# Shaping a nanobody against a bacterial GIY-YIG domain

The site on this bacterial GIY-YIG domain-containing protein posed a mixed chemical problem. Its helices presented aromatic and aliphatic side chains among acids and bases, so a binder had to cover nonpolar surface while accommodating the charges around it. All structures and binding outcomes described here were computed, not measured.

Target sequence: MNSYFVYIVRCSDEAYYTGITNDIDRRISEHNFGIDSKCFTFKRRPVELVYSEYFSNVKDAISMEKRIKGWTRKKKEALIKGDFEELVRLSKKGSHTSTGSV

Starting nanobody: QVQLQESGGGLVQAGGSLRLSCVASGRTLDDNVNVWFRQAPGKERKFVAAIKNERTNYAESVKGRFTISRDNAKNTVHLQMNSLKPEDTAVYYCHSFDLTTGEYYWGKGTQVTVSS

Residues are numbered sequentially along each chain, not by an antibody convention. Every substitution was made in the nanobody's running best, initially the starting design, and residues belong to the nanobody unless labelled as the target's.

## 1. Asn32Leu and Asn53Gly

Asn32 in CDR1 had no steady contact, whereas Asn53 in CDR2 hydrogen-bonded to target Glu53. Together, the substitutions probably left the nanobody binding far less tightly, as modelled. No reliable pose emerged. Glycine cannot supply that side-chain bond, but either change could have been responsible.

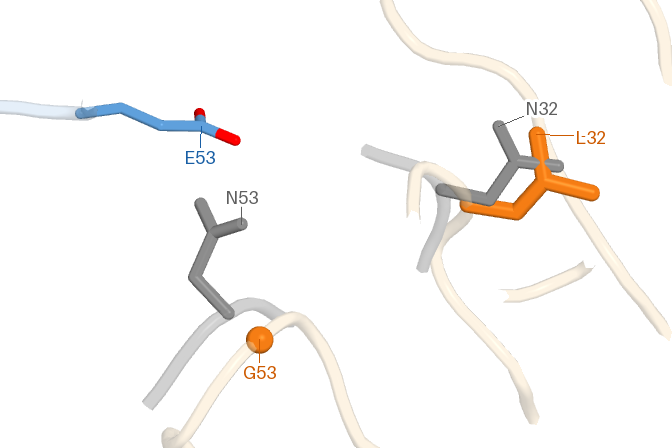
Asn53Gly and Asn32Leu are shown with target Glu53, with old side chains gray, new ones orange and target residues blue. The close-ups each come from a single predicted structure, whose polar contacts are dashed; the text follows the consensus of the predictions, so the two can differ.

## 2. Lys52Gly

Lys52 in CDR2 formed a salt bridge with target Glu53 and lay against target Phe84. In the calculations, Lys52Gly appeared to compromise binding severely. The complex could not be placed with confidence, plausibly because glycine removed both a complementary charge and a hydrocarbon stem.

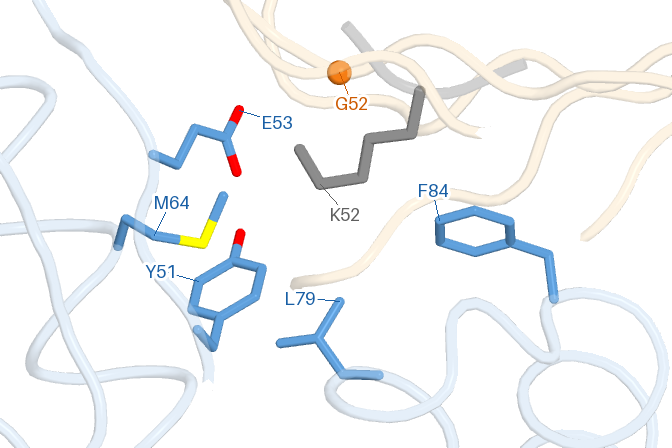
Lys52Gly is shown with target Tyr51, Glu53, Met64, Leu79 and Phe84.

## 3. Lys52Asn and Thr100Ser

This mutant altered the same salt-bridging lysine along with Thr100 in CDR3, which touched target Met64. The prediction flagged a possible loss of affinity. Its pose was uncertain. Asparagine lacks lysine's charge and reach, and serine lacks threonine's methyl group, so both may have contributed.

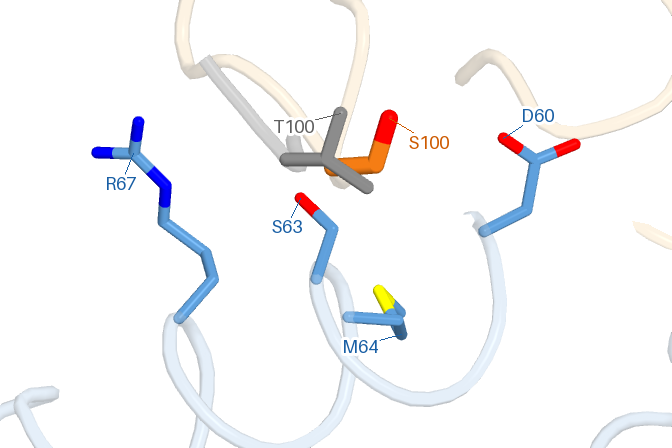
Thr100Ser is shown with target Asp60, Ser63, Met64 and Arg67.

## 4. Asn57Thr

Asn57 in CDR2 hydrogen-bonded to the backbone of target Phe84 and Glu85. The mutant was expected to bind less tightly than the running best. Threonine bonded instead to the backbone of target Gly82 and rested on Phe84, suggesting that a short hydroxyl side chain was a poor replacement for the amide.

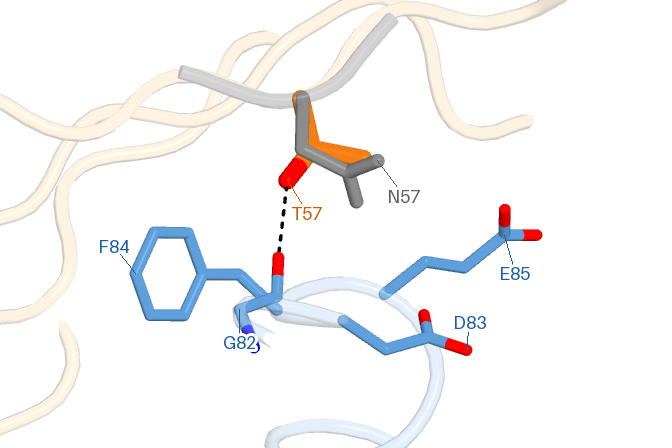
Asn57Thr is shown with target Gly82, Asp83, Phe84 and Glu85.

## 5. Val33Ile

Val33 in CDR1 packed against target Phe84 and Val88. With isoleucine, predicted affinity was maintained. The larger residue also reached target Leu87, and Asn57 gained a bond to the backbone of target Gly82, but neither brought a clear benefit. Valine was retained.

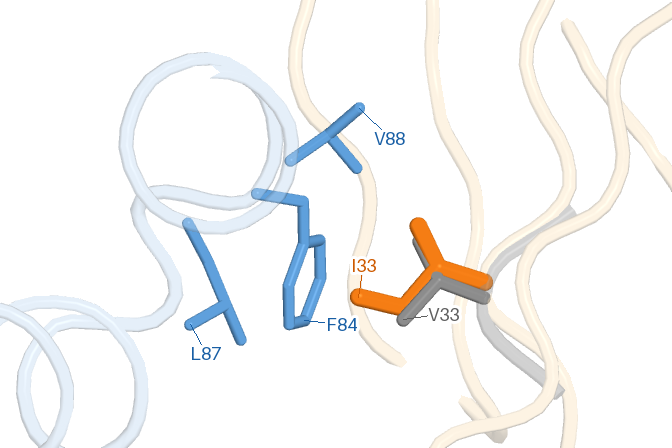
Val33Ile is shown with target Phe84, Leu87 and Val88.

## 6. Asn57Trp

Tryptophan replaced the amide that bonded to the backbone of target Phe84 and Glu85. The modelled mutant probably bound far less tightly. No dependable pose was found; a bulky indole presumably could not reproduce those close polar contacts.

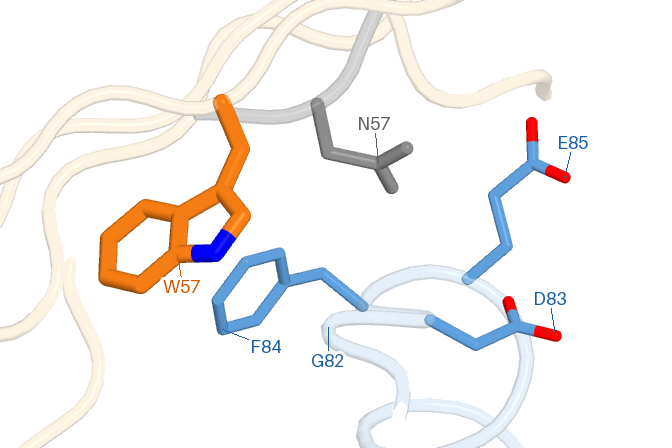
Asn57Trp is shown with target Gly82, Asp83, Phe84 and Glu85.

## 7. Phe97Tyr and Leu99Trp

In CDR3, Phe97 lay against target Val88 and Ser91. Leu99 touched target Met64, Trp71 and Leu87, and its backbone bonded to target Arg67. By computation, the pair appeared to weaken binding greatly. The pose was unresolved, and although tryptophan added much more bulk, this mutant alone could not assign the cause.

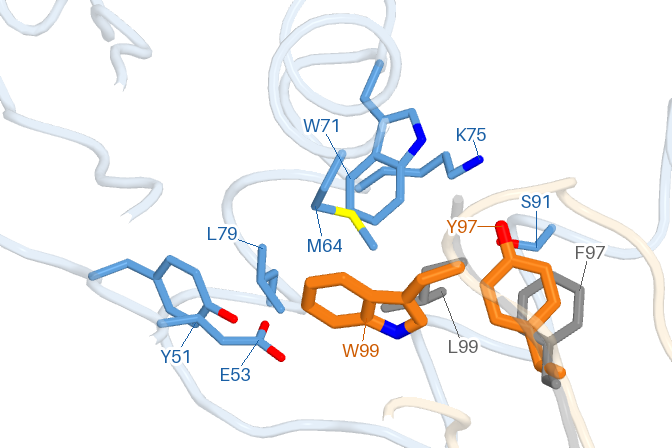
Leu99Trp and Phe97Tyr are shown with target Tyr51, Glu53, Met64, Trp71, Lys75, Leu79 and Ser91.

## 8. Asp31Asn

Asp31 in CDR1 touched target Phe55 and sat near two like charges, target Glu53 and Asp60. The calculation pointed to a possible gain in affinity. Asparagine kept the packing and hydrogen-bonded to target Glu53 and the backbone of target Tyr54. Elsewhere, Lys52 reached target Leu79, and Asn57 bonded to the backbone of target Gly82. Relief of charge repulsion was the likely explanation, and this mutant became the running best.

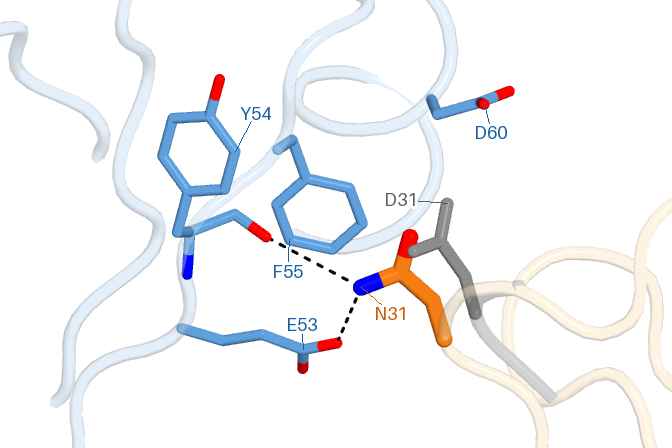
Asp31Asn is shown with target Glu53, Tyr54, Phe55 and Asp60.

## 9. His95Glu and Gly102Trp

In CDR3, His95 hydrogen-bonded to and packed against target Lys92, while Gly102 grazed target Arg67. The mutant was predicted to bind less tightly than the running best. Yet glutamate formed a salt bridge with target Lys92, and tryptophan met target Trp71, Lys75 and Ser91. These contacts did not explain the loss.

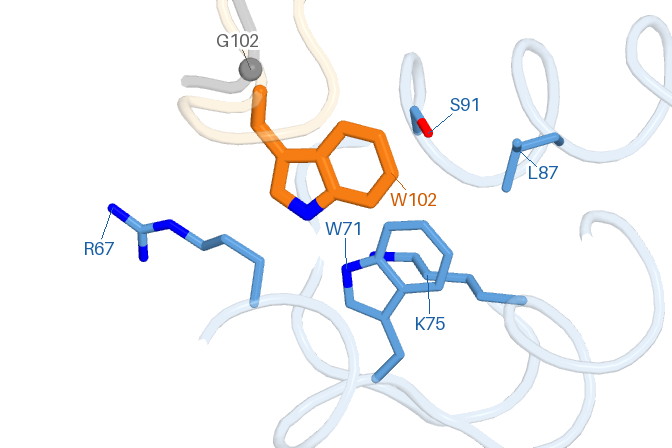
Gly102Trp is shown with target Arg67, Trp71, Lys75, Leu87 and Ser91.

## 10. Asn57Gln and Leu99Ile

Asn57 now bonded to the backbone of target Gly82 and Phe84 and packed against target Asp83 and Phe84. Leu99 still touched target Met64, Trp71 and Leu87. With both substitutions, computed affinity improved. Glutamine bonded to target Asp83 and the backbone of target Phe84 and Glu85. Isoleucine gave up target Leu87, and Asn31 lost its bond to target Glu53. The longer amide may have fitted better, though neither substitution was tested alone. Both were carried forward.

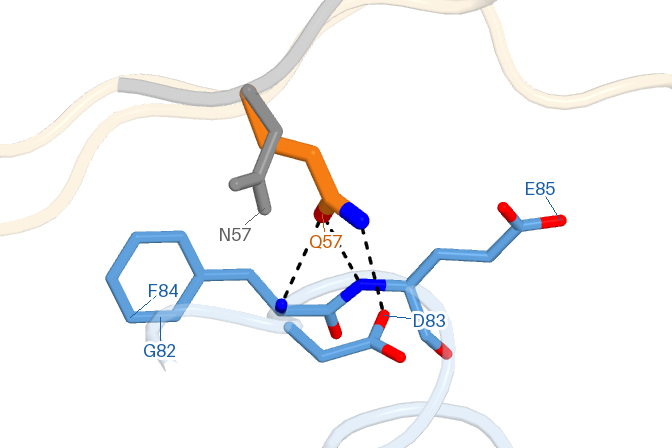
Asn57Gln is shown with target Gly82, Asp83, Phe84 and Glu85.

## 11. Phe97Tyr

This substitution added a hydroxyl to the ring lying against target Val88 and Ser91. In the model, it probably left the nanobody binding more tightly. Tyrosine hydrogen-bonded to and packed against target Ser91, and Asn31 regained its bond to target Glu53. The hydroxyl seemed to suit this polar spot, casting suspicion on Leu99Trp in mutant 7. Tyr97 joined the running best.

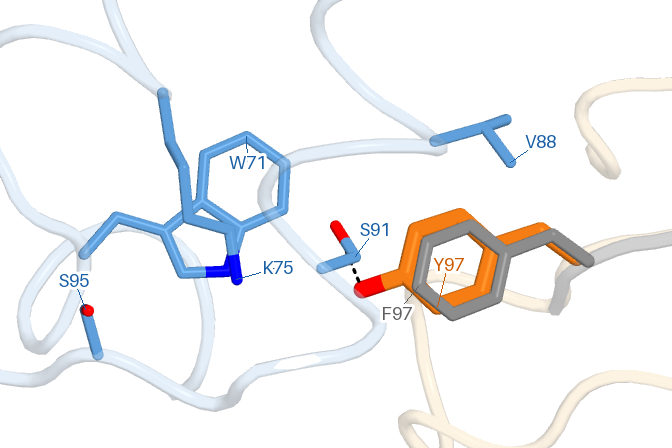
Phe97Tyr is shown with target Trp71, Lys75, Val88, Ser91 and Ser95.

## 12. Tyr97Ala

Alanine removed the ring and hydroxyl that engaged target Ser91. According to the calculations, this appeared to compromise binding. Alanine touched target Val88, and the pose shifted: Gln57 and Ile99 gained contacts, but Asn31 lost target Glu53 and Phe55, and Thr101 lost target Arg67. The ring may therefore have helped to orient the whole nanobody.

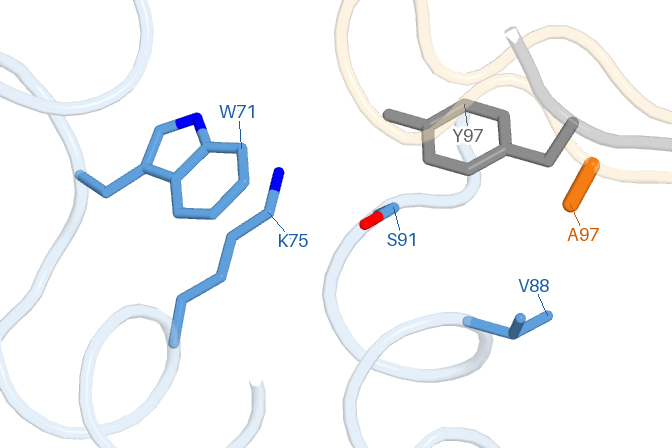
Tyr97Ala is shown with target Trp71, Lys75, Val88 and Ser91.

## 13. Thr101Ile

Thr101 in CDR3 bonded through its backbone to target Arg67. The prediction indicated that affinity was possibly unchanged. Isoleucine only brushed that arginine, while Asn53 and Gln57 gained packing on target Glu53 and Phe84, respectively, perhaps in compensation. Threonine stayed.

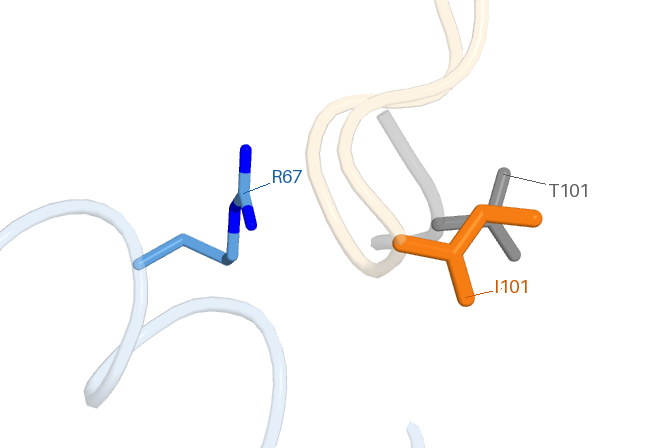
Thr101Ile is shown with target Arg67.

## 14. Asn31Gly and Tyr104Leu

Asn31 bonded to target Glu53 and touched target Phe55, while Tyr104 in CDR3 rested on target Lys92. The mutant was expected to bind more tightly than the running best, and it took over that role. Both new residues made only marginal contact, but Tyr97 gained packing against target Val88. Smaller side chains may have let CDR3 settle, although their contributions could not be separated. Glycine, like asparagine, kept negative charge away from the target's acids.

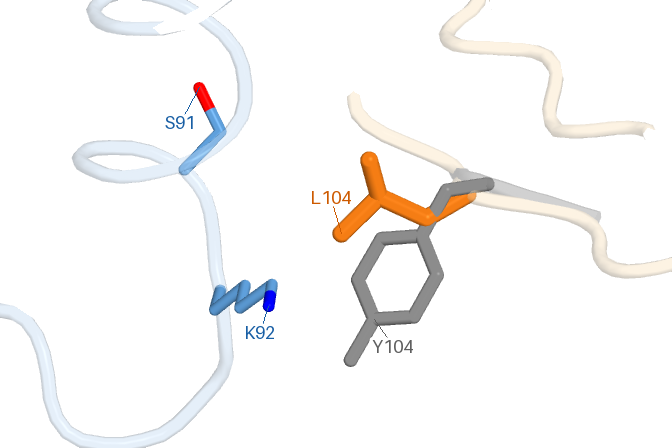
Tyr104Leu is shown with target Ser91 and Lys92.

## 15. Ile99Trp

Ile99 packed against target Met64 and Trp71. With tryptophan, predicted affinity worsened. The indole kept those partners, added target Phe55, Leu79 and Leu87, and bonded to target Glu53, while Tyr97 bonded to target Arg67. However, Asn53 lost its bond to target Glu53, Lys52 lost target Leu79, and Tyr97 lost target Val88. The large ring apparently gained contacts at its neighbours' expense.

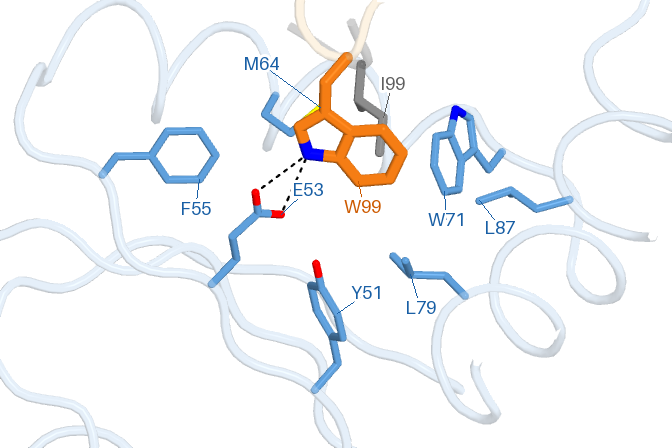
Ile99Trp is shown with target Tyr51, Glu53, Phe55, Met64, Trp71, Leu79 and Leu87.

## 16. Thr56Ile and Leu104Trp

Thr56 in CDR2 scarcely met target Phe84, and Leu104 skimmed target Ser91 and Lys92. The modelled pair probably left the nanobody binding less tightly. Isoleucine remained peripheral, while tryptophan packed against target Val88 and Lys92 and made a backbone bond with target Thr97. His95 and Tyr97 both lost target Val88, and Tyr97 lost its bond to target Ser91. Crowding by the indole was a plausible cause, though it was not isolated.

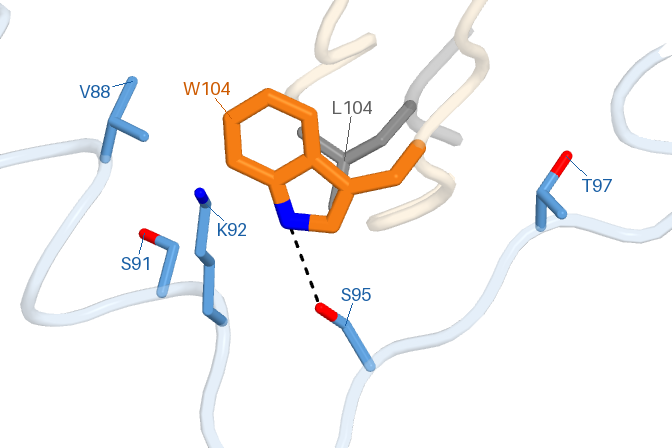
Leu104Trp is shown with target Val88, Ser91, Lys92, Ser95 and Thr97.

## 17. Ile99Tyr and Leu104Tyr

Tyrosines replaced Ile99, against target Met64 and Trp71, and Leu104, at the fringe of target Ser91 and Lys92. In the calculations, the pair appeared to impair binding severely. Tyr99 added target Leu79 and Leu87 and a backbone bond to target Arg67, while Tyr104 made only glancing contacts. Lys52 again lost target Leu79, hinting that a ring at 99 competed with it, although the contacts did not account for so large a loss.

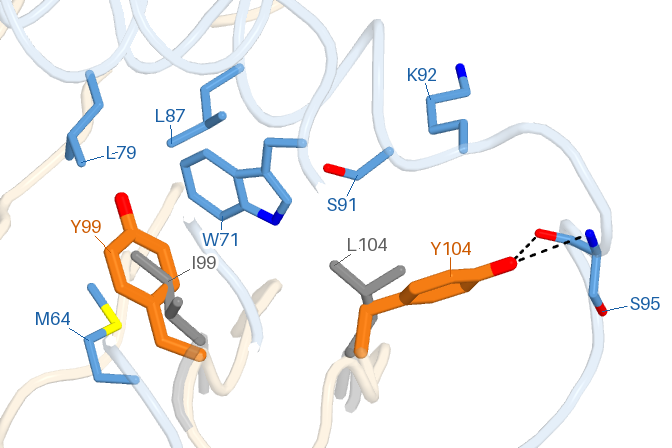
Ile99Tyr and Leu104Tyr are shown with target Met64, Trp71, Leu79, Leu87, Ser91, Lys92 and Ser95.

## 18. Lys52Arg and Ile99Arg

Lys52 paired with target Glu53 and touched target Leu79 and Phe84, while Ile99 lay on target Met64 and Trp71. The prediction flagged a possible large loss of affinity. No trustworthy pose resulted. Arginine preserved the charge at 52 but changed its shape, and at 99 it brought charge to a nonpolar patch; either could have been costly.

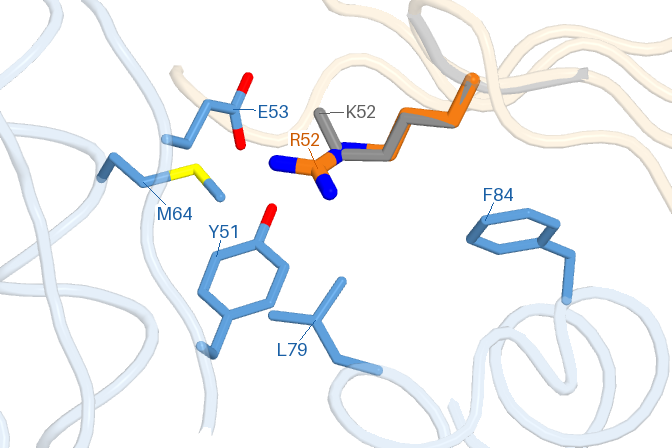
Lys52Arg, laid onto the earlier design's pose, is shown with target Tyr51, Glu53, Met64, Leu79 and Phe84.

## What the predictions favored

The best design was mutant 14, carrying Asp31Gly, Asn57Gln, Phe97Tyr, Leu99Ile and Tyr104Leu. Its interface was modelled with confidence, and it was predicted to bind far better than the starting nanobody.

Final sequence: QVQLQESGGGLVQAGGSLRLSCVASGRTLDGNVNVWFRQAPGKERKFVAAIKNERTQYAESVKGRFTISRDNAKNTVHLQMNSLKPEDTAVYYCHSYDITTGELYWGKGTQVTVSS

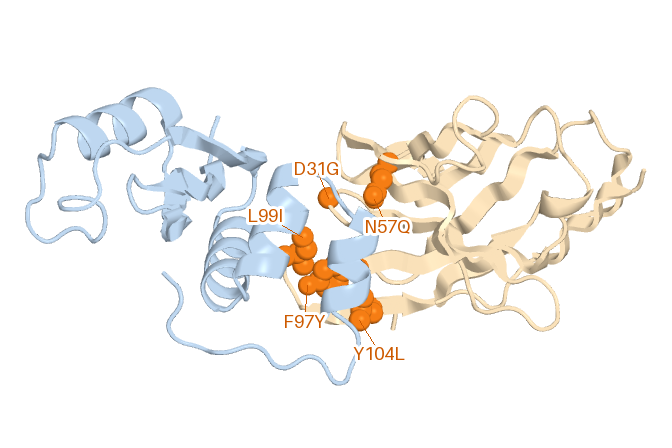
The whole final complex is shown with the target pale blue, the nanobody pale orange and side chains that differ from the start as orange spheres.

Target Phe84 formed a hub, surrounded by Val33, Ala50, Lys52, Arg55 and Gln57. The predictions favored lysine at 52 for its salt bridge to target Glu53, with Asn53 bonding alongside, and an amide at 57 for the backbone of target Phe84 and Glu85. In CDR3, they favored tyrosine at 97, which bonded to target Lys75 and Ser91 and covered target Val88, and a branched aliphatic residue at 99 against target Met64 and Trp71. Positions 31 and 104 accepted small or moderate uncharged residues that made little contact.

The predictions disfavored an acid at 31, replacement of Lys52, loss of the ring at 97, and large rings at 57 or 99. Added bulk at 104 was also suspect, though tested only in pairs. Extra contacts were a poor guide when they displaced those already holding the interface together.